The target is an HD/PDEase domain-containing protein from Eubacteriales.

Target sequence: MTKLEYAIYFATKAHAGQKRKSEDVDMIYHPFIVGMLLKNYGLRDEVVIAGILHDVVEDTKYTERDIEDIFGLEVKNLVLYASEPDKSLSWEERKKHTIECSRTIPYEAKLIICADKISNLDTLYKDLMEQGEKVWLNLNRGKELQQWYYEELLKSIRENEEDNELFRRYEEILEKIFS

Starting minibinder: MDFKTAFILFLAQAMARYGIDDVDDDDDSDDLLELAKKFLSGDEDDPEDVKKALEEAAEKLDEDELIKLAEKFADKHPEFRSAFDIMIDLFKKN

This is the structural model for those sequences.
Amino acid sequence: MTKLEYAIYFATKAHAGQKRKSEDVDMIYHPFIVGMLLKNYGLRDEVVIAGILHDVVEDTKYTERDIEDIFGLEVKNLVLYASEPDKSLSWEERKKHTIECSRTIPYEAKLIICADKISNLDTLYKDLMEQGEKVWLNLNRGKELQQWYYEELLKSIRENEEDNELFRRYEEILEKIFS
Amino acid sequence: MDFKTAFILFLAQAMARYGIDDVDDDDDSDDLLELAKKFLSGDEDDPEDVKKALEEAAEKLDEDELIKLAEKFADKHPEFRSAFDIMIDLFKKN
């Protein structure tokens, strides 16, 4: 397998038995969607691999050392930039921290975060169209705090950056969901 | 790697985890089912054997056949419909 193929295989095994927050469903598709969004945008393999792996350290038994040993230092650093490591804080404190820190991370890490949120928002939008406002009951916080987080994060990652297709897509989905 | 190879790998893993039987007995699915069976073997699989099965599936399945199989899987697994629609759209773009 190529390194990219192995990243898809590895992430799927690492996340095995995990459920998405809003559903009783394994987290098999999210890493794939994130990776394919980044690849479709034309980003280099290390960025695509880091996108596929971005939740592995946060959500699985695997460590940043495991990612470095298997995929290299650059992939590890990108994954850590896209991660939210301190689970001891409240939801609001973690999201404020992520919004603040995402302003100054490398551009390629901002794009990983952007692709991650596009995947989450695309799925949420489709679920909203099928199920209506019940979708908000499955999330840690209500619609208003979710809107605050996604909007402030977009502002943070695009600050002082040239506009691009991924930022526009993120904004367009927000308008569909929250307008 | 191209989007076709990535999509085959995804489908095979989904079939292995949630239901090989949902696409079983289709004329077009034999190579995909063989790949899915390798994922069911777990971590003992030789990565080179997985790569070979992936290449064989990629040679024999075209884009229309892959989309058809993915739609069949999503029809049997409505909890994945939203995610599968997104993945099919990404595949069609590339």
């Amino acid at each position: 397998m190529t390194k990219l193929e192995y990243a898809i295989y590895f992430a799927t095994k690492a996340h095995a038995g995990q459920k998405r927050k809003s559903e009783d469903v394994d987290m098999i598709y999210h890493p794939f969607i994130v990776g394919m969004l980044l690849k479709n945008y034309g980003l280099r393999d290390e960025v695509v691999i880091a996108g596929i792996l971005h939740d592995v350290v946060e959500d699985t038994k695997y460590t940043e050392r495991d990612i470095e040993d298997i995929f290299g230092l650059e992939v590890k650093n990108l994954v850590l930039y896209a991660s939210e490591p301190d689970k001891s804080l409240s939801w609001e404190e973690r999201k404020k921290h992520t919004i603040e820190c995402s302003r100054t991370i490398p551009y390629e890490a901002k794009l990983i975060i952007c692709a991650d949120k596009i995947s989450n928002l695309d799925t949420l939008y489709k679920d909203l169209m099928e199920q209506g406002e019940k979708v908000w009951l499955n999330l840690n916080r209500g619609k208003e705090l979710q809107q605050w987080y996604y909007e402030e994060l977009l502002k943070s990652i695009r600050e002082n950056e040239e506009d691009n297709e991924l930022f526009r897509r993120y904004e367009e989905i927000l308008e569909k969901i929250f307008s | 790697m191209d989007f076709k190879t990535a999509f085959i790998l995804f489908l095979a893993q989904a079939m292995a985890r949630y239901g090989i039987d949902d696409v079983d007995d289709d004329d077009d699915s034999d190579d995909l089912l063989e790949l899915a069976k390798k994922f069911l073997s777990g971590d003992e699989d030789d990565p080179e054997d997985v790569k070979k099965a992936l290449e064989e599936a990629a040679e024999k399945l075209d884009e229309d056949e892959l989309i058809k199989l993915a739609e069949k899987f999503a029809d049997k697994h409505p909890e994945f419909r939203s995610a599968f629609d997104i993945m099919i759209d990404l595949f069609k773009k590339n």

All structures and binding outcomes here are computed, with no experimental measurement behind them.

## Design 1: M1F

The binder's N-terminal Met1 rests against target Leu4, Glu5 and Ile8. The predicted outcome of M1F is no real change in binding. The ring gives up target Glu5 and reaches Met36 and Lys39, apparently an even trade. The starting design remains the baseline.

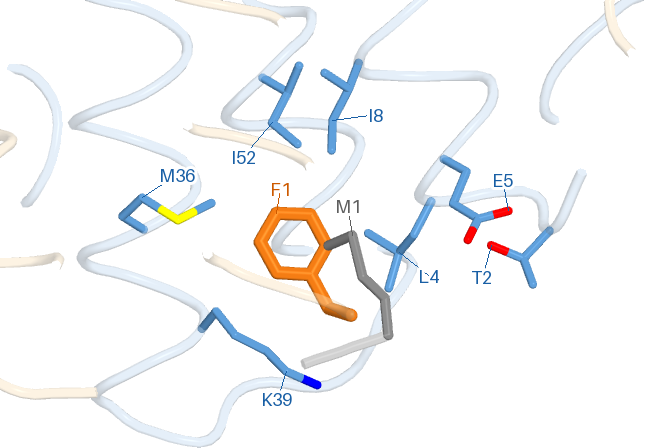
M1F near target Leu4, Glu5, Ile8, Met36 and Lys39, with the old side chain gray, the new one orange and target residues blue. Here and below, any dashes link polar atoms that lie close in one sampled model; the text goes by what most predictions agree on, which may be fewer bonds.

## Design 2: V50M+I86N

Binder Val50, in helix 3, touches target Met1, while Ile86, in helix 5, lies against target Ile33, Asp122, Thr123 and Lys126. Introduce V50M+I86N and what you get is a decline in predicted binding. Met50 adds target Tyr9, but Asn86 keeps only Lys126. A polar amide probably suits this partly hydrophobic site poorly, although neither substitution is tested alone.

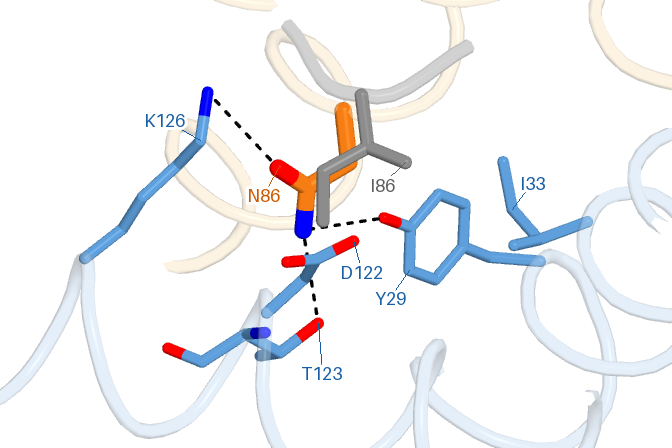
I86N with target Ile33, Asp122, Thr123 and Lys126.

## Design 3: F3Y+D43Y

Binder Phe3, in helix 1, meets target Met36, Lys39 and Asn40, and the loop residue Asp43 grazes target Lys13. Computationally, the binder carrying F3Y+D43Y binds very unfavorably compared with the baseline. No reliable pose emerges, so contacts cannot show which tyrosine is responsible.

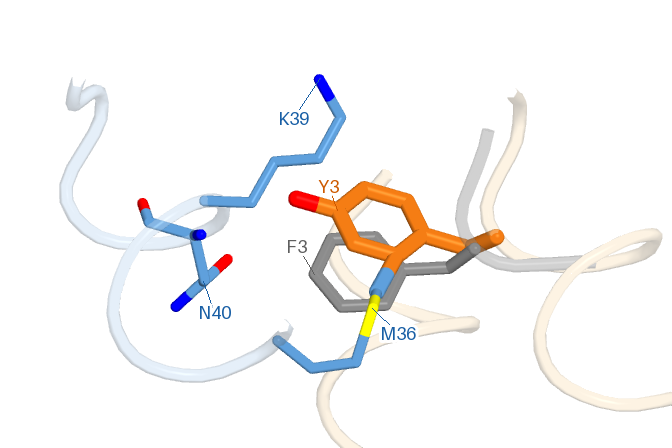
F3Y with target Met36, Lys39 and Asn40.

## Design 4: Q13R

Gln13, in the binder's helix 1, sits against target Thr12. In the model, Q13R lowers affinity. Arginine keeps that contact, while binder Arg17 exchanges target Ala16 for a salt bridge with Asp24. These changes offer no clear explanation for the loss.

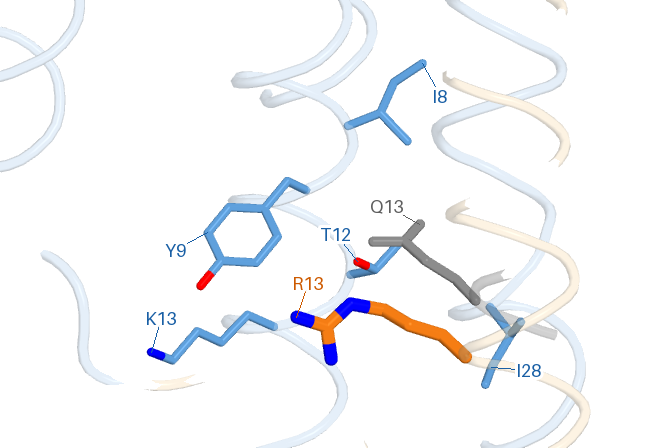
Q13R with target Thr12, Lys13 and Ile28.

## Design 5: L9R

Binder Leu9, also in helix 1, contacts target Glu5 and Ile8. When L9R is applied, binding should weaken sharply. The binder no longer has a dependable modelled position. Although target Glu5 offers an opposite charge, burying arginine beside Ile8 probably costs more than any pairing returns.

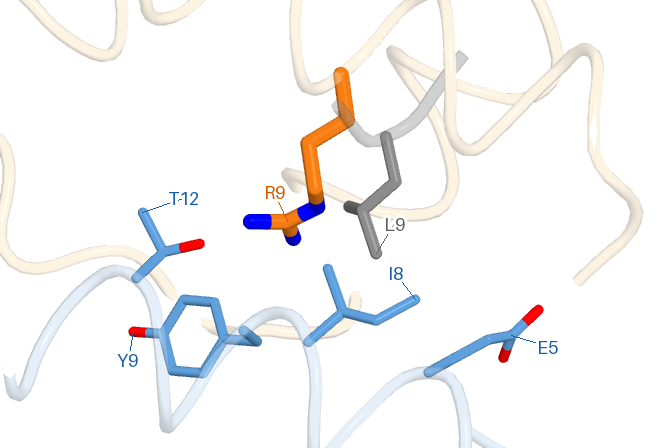
L9R with target Glu5, Ile8, Tyr9 and Thr12.

## Design 6: N94K

The binder's C-terminal Asn94 forms a hydrogen bond with target Asn40. N94K yields a binder predicted to be about equivalent to the baseline, and is not kept. Lysine only brushes target Asn40, suggesting that the hydrogen bond is dispensable in this setting.

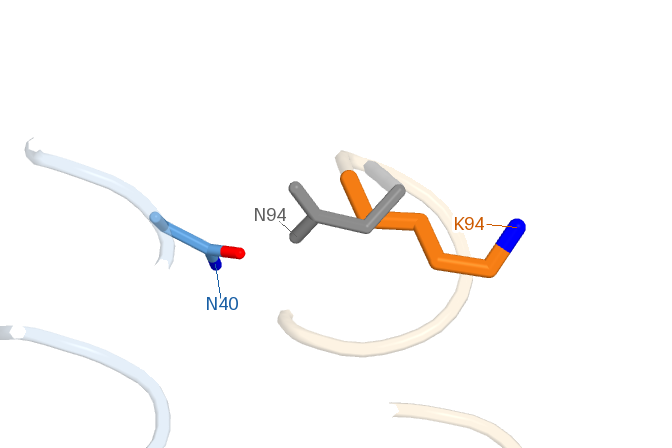
N94K beside target Asn40.

## Design 7: F39W+L90I

Binder Phe39, in helix 2, lies on target Tyr9 and makes a backbone hydrogen bond to Lys13. Binder Leu90, in helix 5, touches target Ile33 and Leu37. The predicted outcome of F39W+L90I is a gain in binding, and this design becomes the baseline.

Trp39 loses the hydrogen bond but spans target Ile8 and Tyr9, while Ile90 settles against target Met36, Leu37 and Asn40. The broader ring and the differently branched side chain may both fit the hydrophobic surface better, but their contributions cannot be separated.

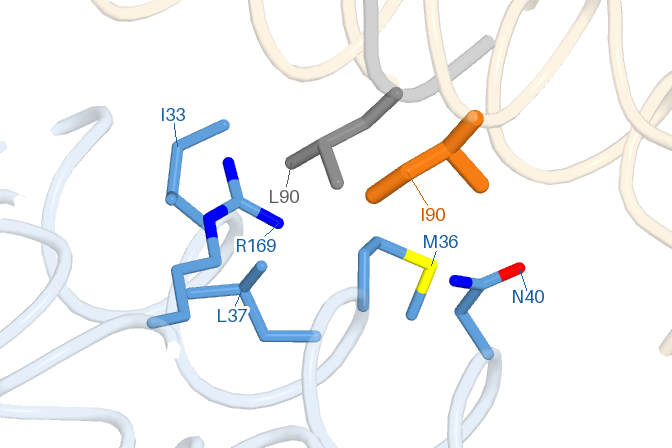
L90I with target Ile33, Met36, Leu37 and Asn40.

## Design 8: F3L

In this baseline, binder Phe3 leans on target Lys39 and Asn40. Introduce F3L and predicted binding declines. Leucine makes only glancing contact with target Met36 and Lys39, so hydrophobicity alone seems insufficient without the ring's reach.

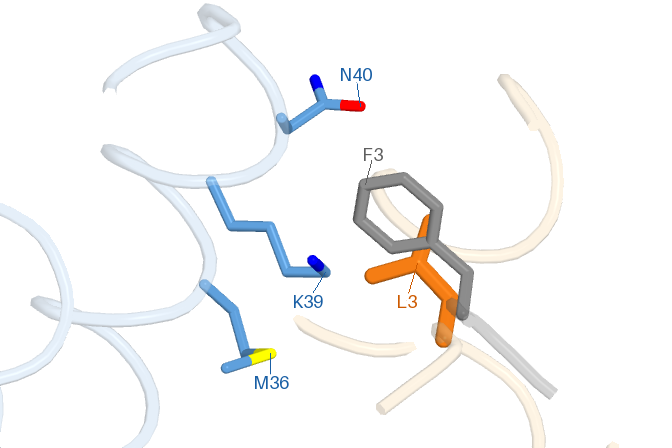
F3L with target Met36, Lys39 and Asn40.

## Design 9: F10W+I86L

Binder Phe10, in helix 1, meets target Tyr29 and Phe32, and binder Ile86 meets target Ile33, Leu37 and Asp122. Computationally, F10W+I86L compares very unfavorably with the baseline and produces no trustworthy pose. Both substitutions preserve hydrophobicity, which suggests that shape matters at one or both sites.

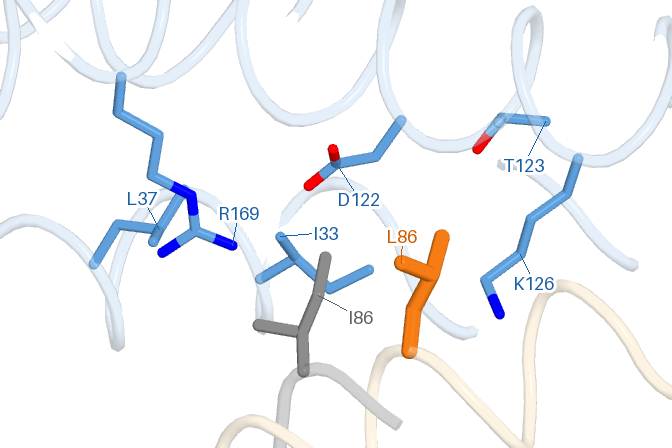
I86L with target Ile33, Leu37 and Asp122.

## Design 10: K51S+D85E

Binder Lys51, in helix 3, touches target Met1, and Asp85, in helix 5, forms a salt bridge with target Lys126. Together, K51S+D85E lowers predicted affinity. Both contacts survive, but the longer Glu85 comes close to target Glu130, and binder Ile86 loses target Leu37. Repulsion between the glutamates is a plausible cause, though the serine may also contribute.

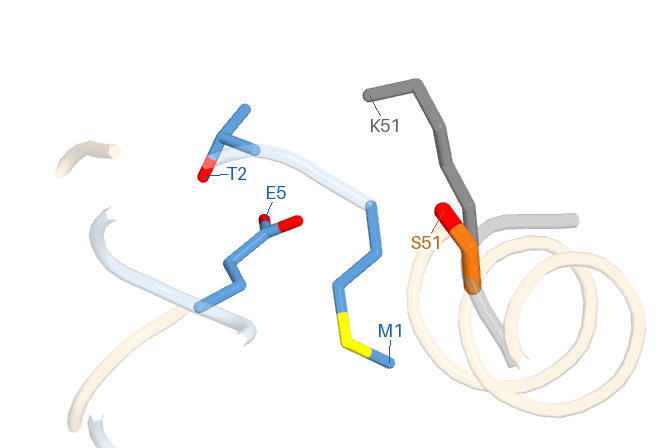
K51S with target Met1, Thr2 and Glu5.

## Design 11: F10K+V50Y

Binder Phe10 lies against target Tyr29 and Phe32, whereas Val50 now has no consistent partner on the target. When F10K+V50Y is applied, binding should weaken greatly. The model cannot place the binder with confidence. Lysine would put a charge against an aromatic patch, and the bulky tyrosine could also disturb the binder's own packing.

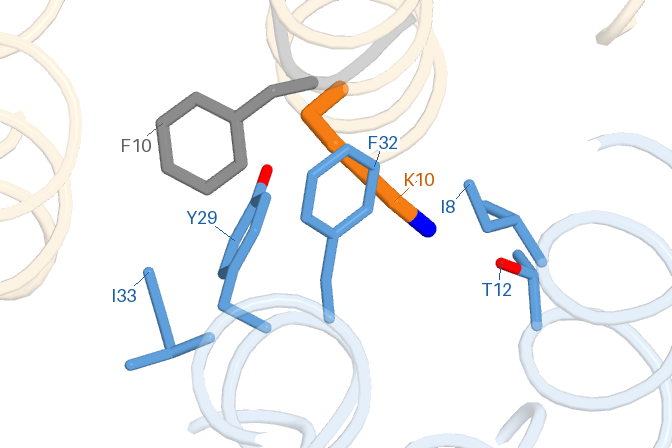
F10K laid onto the earlier design's pose, with target Tyr29, Phe32 and Ile33.

## Design 12: A14M

Binder Ala14, in helix 1, touches target Tyr29 and forms a backbone hydrogen bond to it. A14M yields a tighter predicted binder and joins the baseline. The hydrogen bond disappears, but methionine still lies against the tyrosine, which binder Ala83 now contacts as Phe10 lets go. The longer, flexible side chain probably covers the ring more fully.

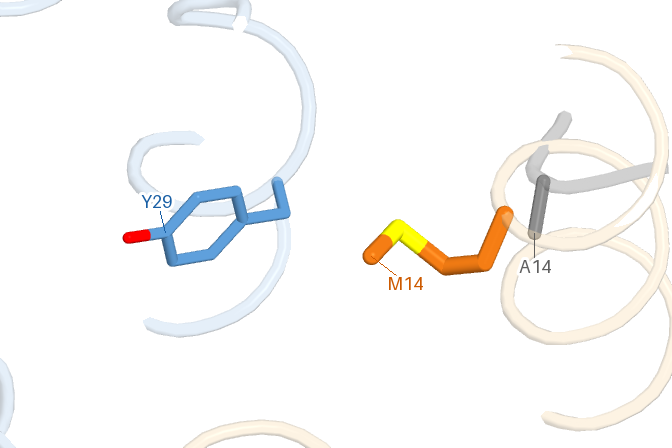
A14M beside target Tyr29.

## Design 13: F3L+R17Q

Binder Phe3 contacts target Lys39 and Asn40, while Arg17, in helix 1, sits near the like-charged target Lys19. The predicted outcome of F3L+R17Q is a large loss of binding. Gln17 removes the like-charge pairing and meets target Thr12 and Ile28, but Leu3 scarcely reaches target Met36. F3L is unfavorable alone on an earlier baseline, so it probably explains part of the loss, leaving the effect of R17Q uncertain.

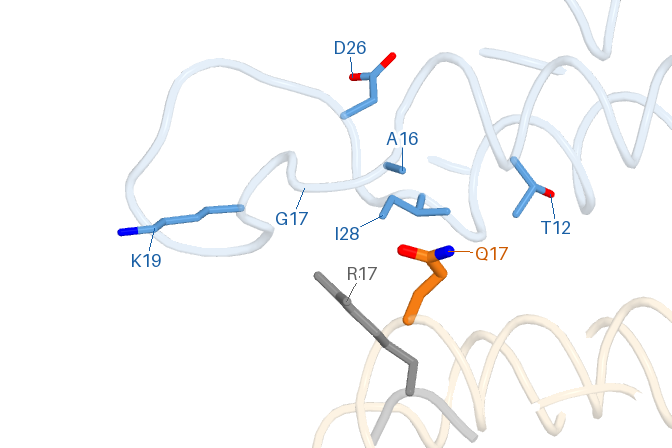
R17Q with target Thr12, Lys19 and Ile28.

## Design 14: N94Q

Binder Asn94 still forms its hydrogen bond with target Asn40. Introduce N94Q and the model gives a decline in binding. Glutamine merely grazes Asn40, yet so does the tolerated lysine, so that loss is an incomplete explanation. Hydrogen bonds also vanish between binder Ser82 and target Asp122 and Thr123, and between binder Glu48 and target Met1, which may matter more.

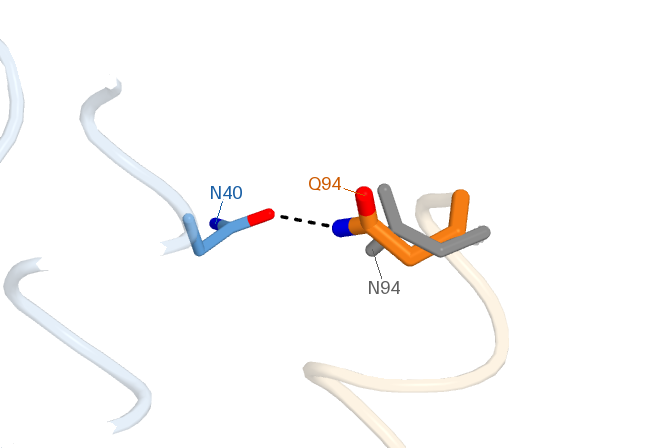
N94Q beside target Asn40.

## Design 15: P47L

Pro47, in the binder's helix 3, touches target Met1 and Tyr9. Computationally, the binder carrying P47L binds far more favorably than the baseline and replaces it. Leucine keeps both partners and adds target Tyr6, with which binder Glu44 now packs and forms a hydrogen bond. Leucine probably fills the space beside the tyrosines, and restoring a backbone NH may also steady the helix.

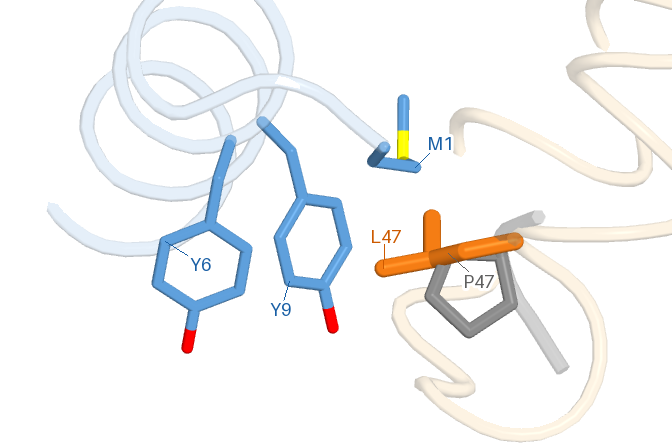
P47L with target Met1, Tyr6 and Tyr9.

## Design 16: D45P

Binder Asp45, near the start of helix 3, makes no lasting contact with the target. D45P sharply lowers predicted affinity and is discarded. Proline reaches target Tyr9, but the whole binder shifts, with Leu9 losing target Phe32 and Phe10 losing target Ile33. The rigid proline may redirect the backbone at the expense of this packing.

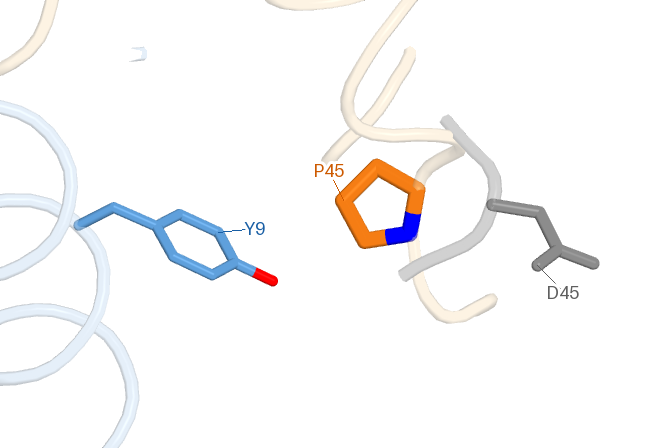
D45P near target Tyr9, with the old binder laid onto the new pose.

## The resulting binder

The best is Design 15, which carries A14M+F39W+P47L+L90I. It has a confidently modelled interface and is predicted to bind far better than the starting design.

Final sequence: MDFKTAFILFLAQMMARYGIDDVDDDDDSDDLLELAKKWLSGDEDDLEDVKKALEEAAEKLDEDELIKLAEKFADKHPEFRSAFDIMIDIFKKN

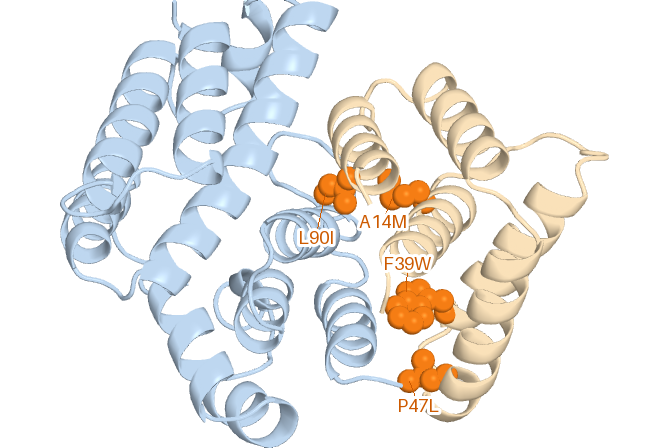
The final complex, with the target pale blue, the binder pale orange and side chains that differ from the start as orange spheres.

## What the target wants

The predictions favor well-fitted hydrophobic side chains on two patches. Target Met1, Tyr6, Ile8 and Tyr9 take binder Trp39 and Leu47, the latter giving the largest predicted gain. Target Tyr29, Phe32, Ile33, Met36 and Leu37 take binder Leu9, Phe10, Met14, Ile86, Met87 and Ile90. At the edge, binder position 3 favors phenylalanine against target Lys39 and Asn40. Polar contacts border these patches, including binder Glu44 with target Tyr6, Ser82 with target Asp122 and Thr123, and Asp85 with target Lys126.

In the binder, the predictions argue against arginine at 9 or 13, leucine at 3, glutamine at 94 and proline at 45. On the weaker evidence of paired substitutions, they also discourage changing the shape or polarity of Phe10 and Ile86, or lengthening Asp85 toward target Glu130.